The surface to be covered on the UPF0637 protein LACR_1918, from Lactococcus lactis subsp. cremoris, consisted mostly of loops, joined by some strand residues and a short helical stretch. It was rich in arginine and lysine, with aromatic and aliphatic side chains among them.

Target sequence: MFTQNHFEIFSIDGLEARMAEIRSEIQPVFSEIGQKLLTKLSAKISNQEFYFHIAQHRRRTANAPENTWSAISTKARGYKMEAHFQLGIWEDYVFIYLSMIDQPKKQKEYAELLTNLSVEKMLTEDFIISKDHTKAEVFPLSAFSEAAERLGKVKKSELEIGRLWSKERFDGKEDSKILAEMLETIDQLLPIYQKLMEV

The starting design was a minibinder of 81 residues: QSSSSEDEEYSQELVELFWDVYSAIMDVADDYEGDDDEELRELILEEVEEVVKEADTEKDREPLREFAREEIADALEERHQ

All structures and binding outcomes described here were estimated by computation from predicted interfaces, and none was measured. Each candidate was made from the best design so far, called the parent sequence, and compared with it. The starting design could not be placed on the target with confidence.

## Candidate 1: F67E

F67E underperformed the starting design in silico and was dropped. It replaced an aromatic ring in the binder's third helix with a carboxylate. Neither version had a reliable placement, so contacts could not explain the result.

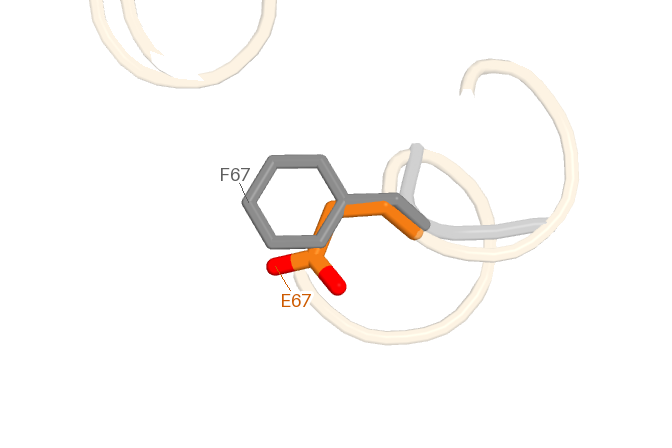
F67E is shown with the old binder overlaid on the new pose, the old side chain gray and the new one orange; target residues, otherwise blue, are too distant to appear. Here and below, any dashes link polar atoms that lie close in one sampled model; the text counts only contacts that most of the models share.

## Candidate 2: S3K+W19R

S3K+W19R was inferior by the score, leaving the parent sequence unchanged. It added positive charges to the binder's opening loop and first helix and removed a large aromatic ring. That may have suited a basic surface poorly, but there was no trustworthy complex in which to check.

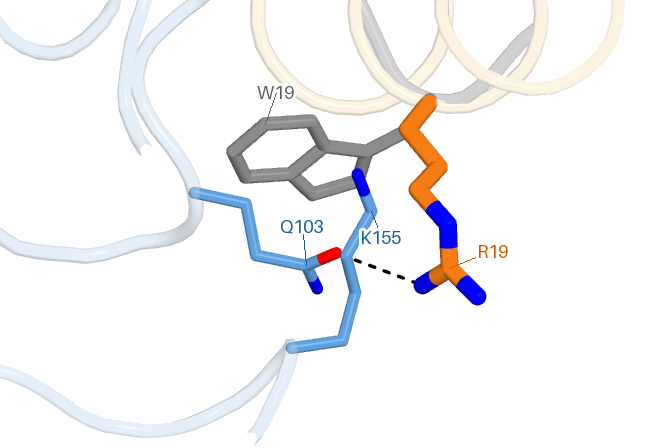
W19R is shown with target Gln103 and Lys155, the old binder overlaid on the new pose.

## Candidate 3: Q12N+D30H

Q12N+D30H outperformed the starting design in silico and became the parent sequence. The binder now had a credible position, with both new residues, on its first helix, meeting the target. Binder Asn12 lay against target Ile54 and Gln56 and hydrogen-bonded to the Ile54 backbone, while binder His30 rested against target Lys155.

A short amide can hold a backbone group with little loss of flexibility, and a histidine ring offers a flat face to a lysine chain. Either could have helped, and their contributions were not separated.

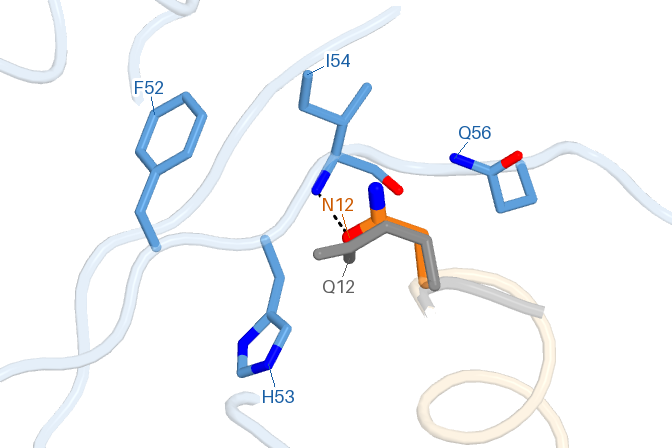
Q12N is shown with target Phe52, His53, Ile54 and Gln56.

## Candidate 4: N12S+H30E

With N12S+H30E, the design underperformed in silico and was set aside. The parent's contacts with target Ile54, Gln56 and Lys155 gave way to an uncertain placement. Serine may have been too short to reach the backbone, and glutamate lacked the ring of histidine. An acid at binder position 30 might seem a natural partner for a lysine, but neither aspartate nor glutamate there had come with a dependable complex.

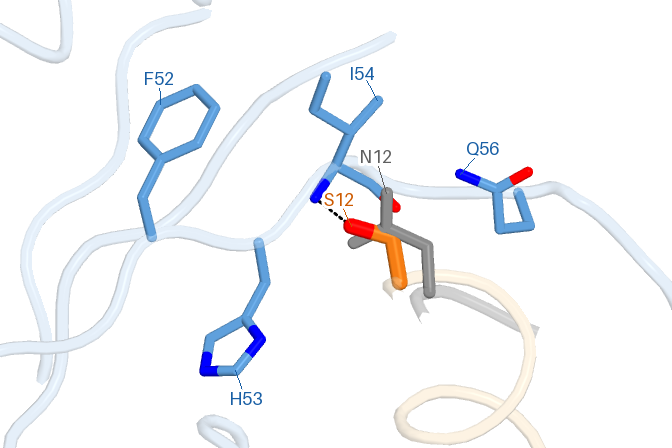
N12S is shown with target Phe52, His53, Ile54 and Gln56.

## Candidate 5: E16D

E16D proved superior by the score and was carried forward. In the first helix, binder Glu16 had leaned against target Gln56 and Arg58. Asp16 still touched Gln56 and now hydrogen-bonded to the backbone of Gln56 and His57. Since the charge was unchanged, the likely advantage was geometry: a side chain one carbon shorter set the carboxylate where the loop could engage it.

Elsewhere, binder Trp19 gained a hydrogen bond to target Asp102, and binder Asp56 replaced Glu54 as the salt-bridge partner of target Arg58. Binder Val15 lost contact with target Arg77.

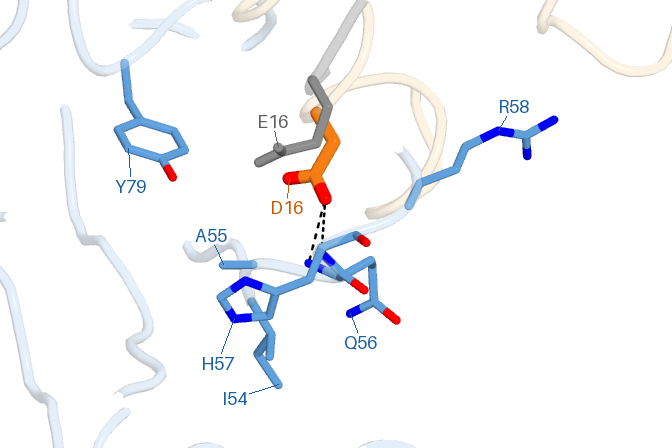
E16D is shown with target Ile54, Ala55, Gln56, His57, Arg58 and Tyr79.

## Candidate 6: D36S+E71Q

D36S+E71Q roughly matched the parent sequence in silico and was not adopted. Binder position 36, in a loop, had no lasting target contact with either side chain. In the third helix, Gln71 turned the Glu71 salt bridge with target Lys105 into a hydrogen bond.

Binder Asp7 gained a salt bridge to target Arg77, but binder Asp20 lost one to target Arg59, and binder Glu8 came near the like-charged target Glu49. These shifts may have cancelled out.

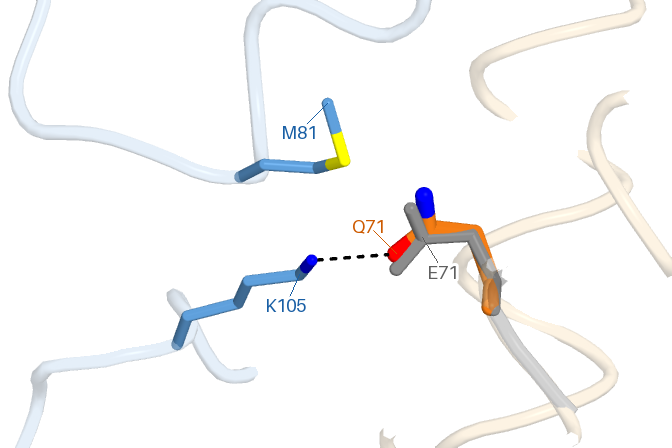
E71Q is shown with target Met81 and Lys105.

## Candidate 7: Y22F+E71Q+E78A

Y22F+E71Q+E78A outperformed the parent sequence in silico, and all three mutations were kept. In the first helix, binder Tyr22 had touched target Met81 and Lys105 and hydrogen-bonded to the backbone of Gln103 and Lys105. Phe22 gave up those bonds but nestled against Lys80 as well. Binder Gln71 exchanged the salt bridge with target Lys105 for a hydrogen bond and added contact with Met81. Further along the third helix, Glu78 had only grazed target Lys105, and Ala78 made no persistent contact.

Binder Trp19 also gained contact with target Tyr79 and Ile101, and binder Ser23 formed a hydrogen bond to target Asp102. Closer nonpolar packing was a plausible reason for the gain, although no single mutation could be credited.

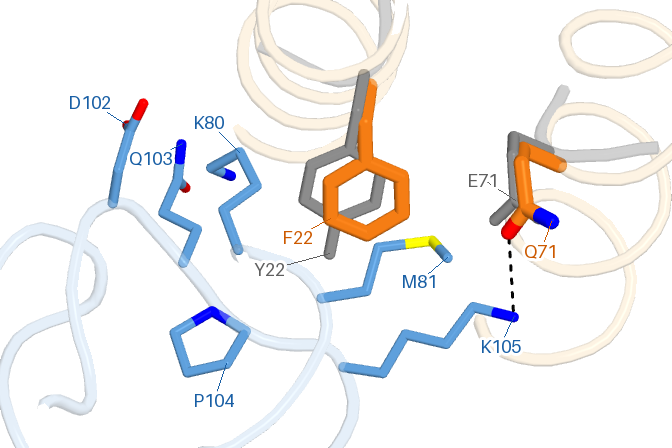
Y22F and E71Q are shown with target Lys80, Met81, Asp102, Gln103, Pro104 and Lys105.

## Candidate 8: E8K

By the score, E8K was far inferior, and it was discarded. Binder Glu8, in the opening loop, had only brushed target Ala76, yet with lysine the binder had no convincing placement. Reversing a charge near a basic surface may have been unfavorable, but so faint a contact did not explain the size of the loss.

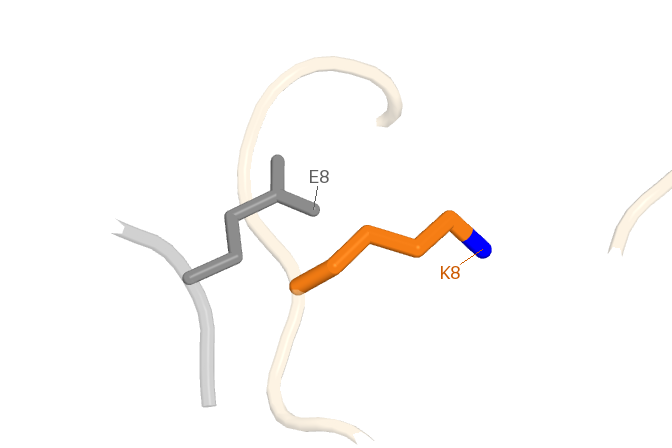
E8K is shown with the old binder overlaid on the new pose and no target residue near enough to draw.

## Candidate 9: D36S

D36S alone underperformed by a wide margin in silico, so the parent sequence stood. Binder Asp36 had no regular partner on the target, yet the mutant could not be positioned reliably. The contacts offered no explanation. The same loop mutation had been part of a neutral pair in candidate 6, suggesting that its computed effect depended on the rest of the sequence.

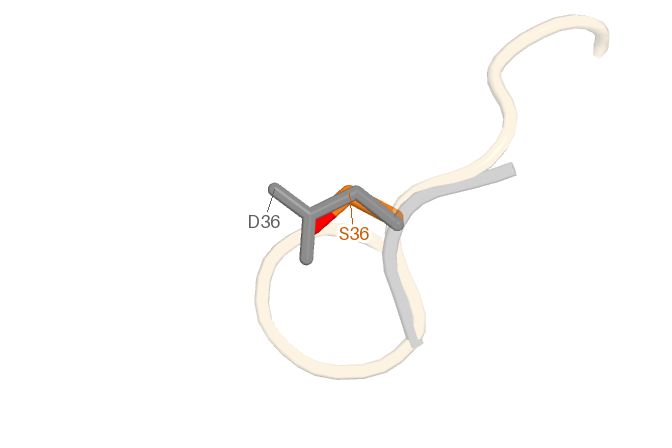
D36S is shown with the old binder overlaid on the new pose and no target residue within drawing range.

## Candidate 10: D20Y

The D20Y candidate was greatly inferior by the score and was not kept. Binder Asp20, in the first helix, had lain against target Arg59 and formed a salt bridge with it. With tyrosine, the arrangement of the complex became uncertain. Lost charge pairing, added bulk or both could have been responsible.

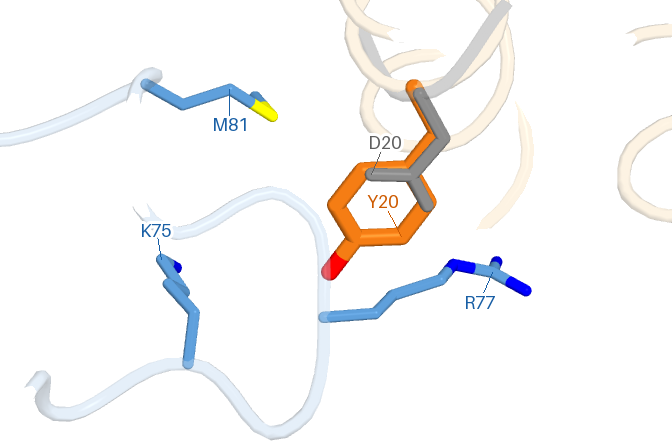
D20Y is shown with target Lys75, Arg77 and Met81, the old binder overlaid on the new pose.

## Candidate 11: E8K+F22Y

E8K+F22Y underperformed in silico, and neither mutation was retained. Binder Lys8 lightly touched target Tyr51 and Ala76. Binder Tyr22 kept the ring's contacts with target Lys80, Met81 and Lys105 and regained its hydrogen bonds to the backbone of Gln103 and Lys105.

New contacts appeared with target Arg77 and Arg58, but binder Trp19 parted from target Ile101, and binder Ser23 and His30 lost their hydrogen bonds to target Asp102 and Gln103, respectively. Those losses may have outweighed the gains. Still, the pair fell less than E8K alone, so tyrosine could not simply be blamed.

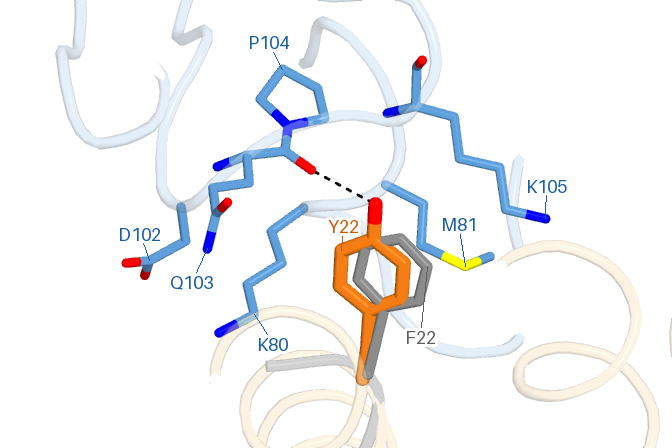
F22Y is shown with target Lys80, Met81, Asp102, Gln103, Pro104 and Lys105.

## Candidate 12: D7F+F18D+V51D

D7F+F18D+V51D came out far inferior by the score and was rejected. Binder Phe18, in the first helix, had rested on target Arg77. Binder Asp7 in the opening loop and Val51 in the second helix had made only glancing contact with target Tyr51 and Arg59, respectively. No dependable complex remained. Replacing two hydrophobic helix residues with aspartate, a poor helix former, may have disturbed the fold as well as the interface, though the three effects were inseparable.

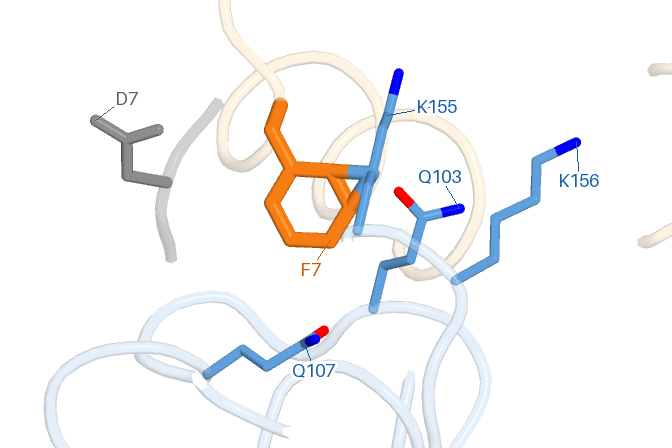
D7F is shown with target Gln103, Gln107, Lys155 and Lys156, the old binder overlaid on the new pose.

## Candidate 13: W19Y

In silico, W19Y underperformed heavily, and tryptophan stayed. From the first helix, binder Trp19 had contacted target Trp69, Tyr79, Lys80 and Ile101 while hydrogen-bonding to Asp102. Tyr19 bonded to both the side chain and backbone of Asp102 but lay against only Lys80 and Asp102.

Binder Ser4 gained contacts with target Glu49 and Tyr51, whereas binder Tyr10 left target Ala76 and binder Asp20 lost its salt bridge to target Arg59. The smaller ring apparently could not fill the hydrophobic site, and extra hydrogen bonds did not seem to compensate.

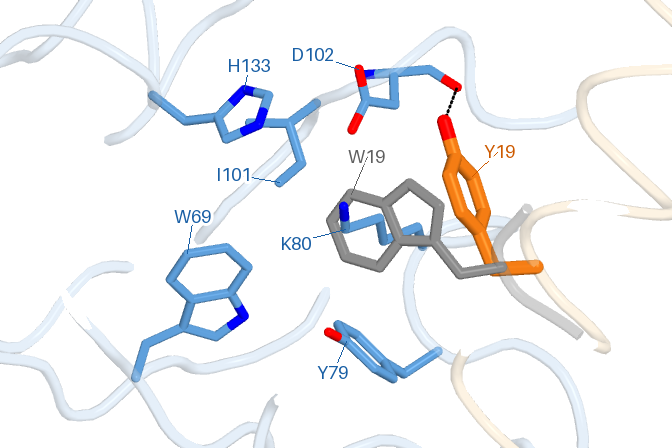
W19Y is shown with target Trp69, Tyr79, Lys80, Ile101, Asp102 and His133.

## Candidate 14: D27R

D27R was far inferior to the parent sequence by the score and was dropped. Binder Asp27, in the first helix, had sat near target Asp102, so a positive charge might have relieved repulsion. However, it had also hydrogen-bonded to target Gln103 and formed a salt bridge with Lys156. Arginine left the binder without a reliable position, perhaps because it put a long, positive side chain beside that lysine.

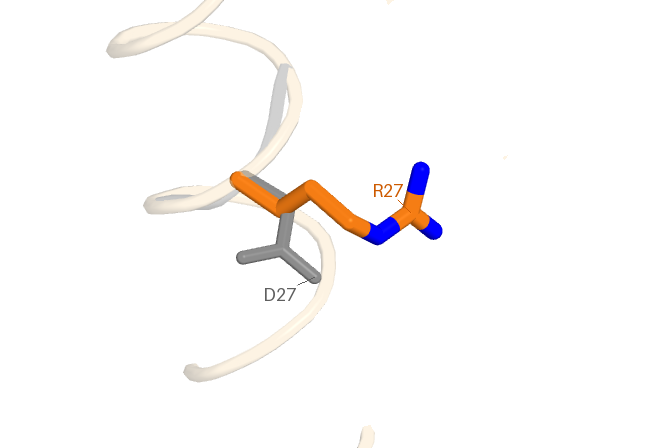
D27R is shown with the old binder overlaid on the new pose and no target residue close enough to appear.

## Candidate 15: E6D

E6D underperformed sharply in silico and was not carried forward. Binder Glu6, in the opening loop, had just skimmed target Ala76 and Arg77, and the mutant had no credible placement. These slight contacts did not account for so large an effect from a conservative mutation.

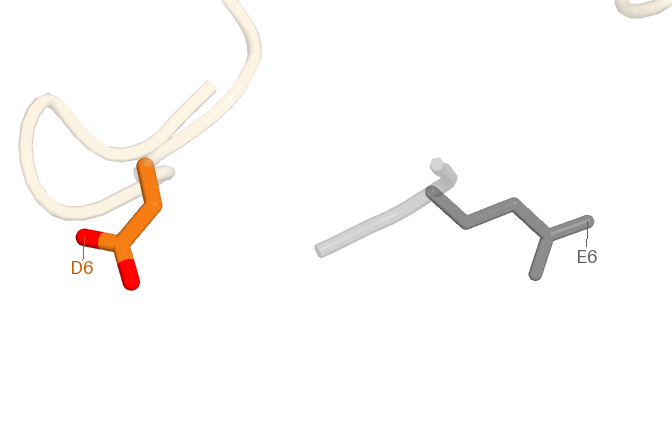
E6D is shown with the old binder overlaid on the new pose and no target residue near enough to include.

## The resulting design

Candidate 7 was the best overall, carrying Q12N+E16D+Y22F+D30H+E71Q+E78A. It far outperformed the starting design in silico, although confidence in its predicted interface was only moderate.

Final sequence: QSSSSEDEEYSNELVDLFWDVFSAIMDVAHDYEGDDDEELRELILEEVEEVVKEADTEKDREPLREFAREQIADALEARHQ

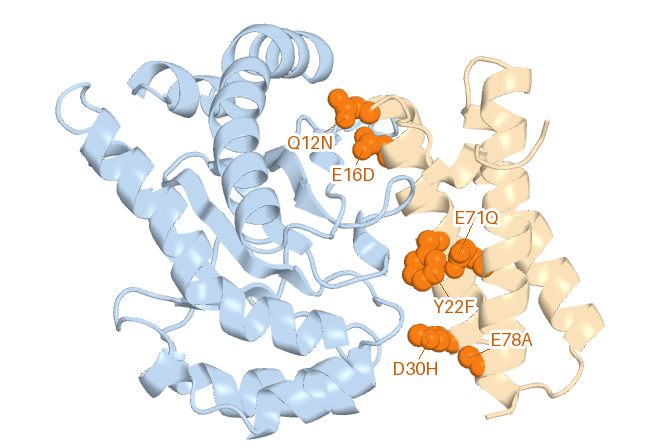
The whole final complex is shown with the target pale blue, the binder pale orange and the side chains that differ from the start as orange spheres.

The binder's first helix carried most of the modelled interface. Single mutations showed that the predictions favored the large ring of Trp19 among target Trp69, Tyr79 and Ile101, and the short acid Asp16 against the backbone of target Gln56 and His57. They also favored binder Asp20 and Asp27, opposite target Arg59 and Lys156.

Support for the binder's small amide Asn12, ring-bearing Phe22 and His30, and neutral Gln71 came only from combined mutations. Around them, binder Phe18 and Phe67 lay against target Arg77, while binder Asp56, Glu70 and Asp74 paired with target Arg58, Arg77 and Lys105, respectively.

The predictions disfavored designs that added lysine or arginine, shrank the ring at position 19 or replaced hydrophobic helix residues with acids, and even loop positions with little contact were not safe to change. Overall, they favored a helix with a snug aromatic center, flanked by acids and amides of suitable length to meet the target's basic side chains and exposed backbone.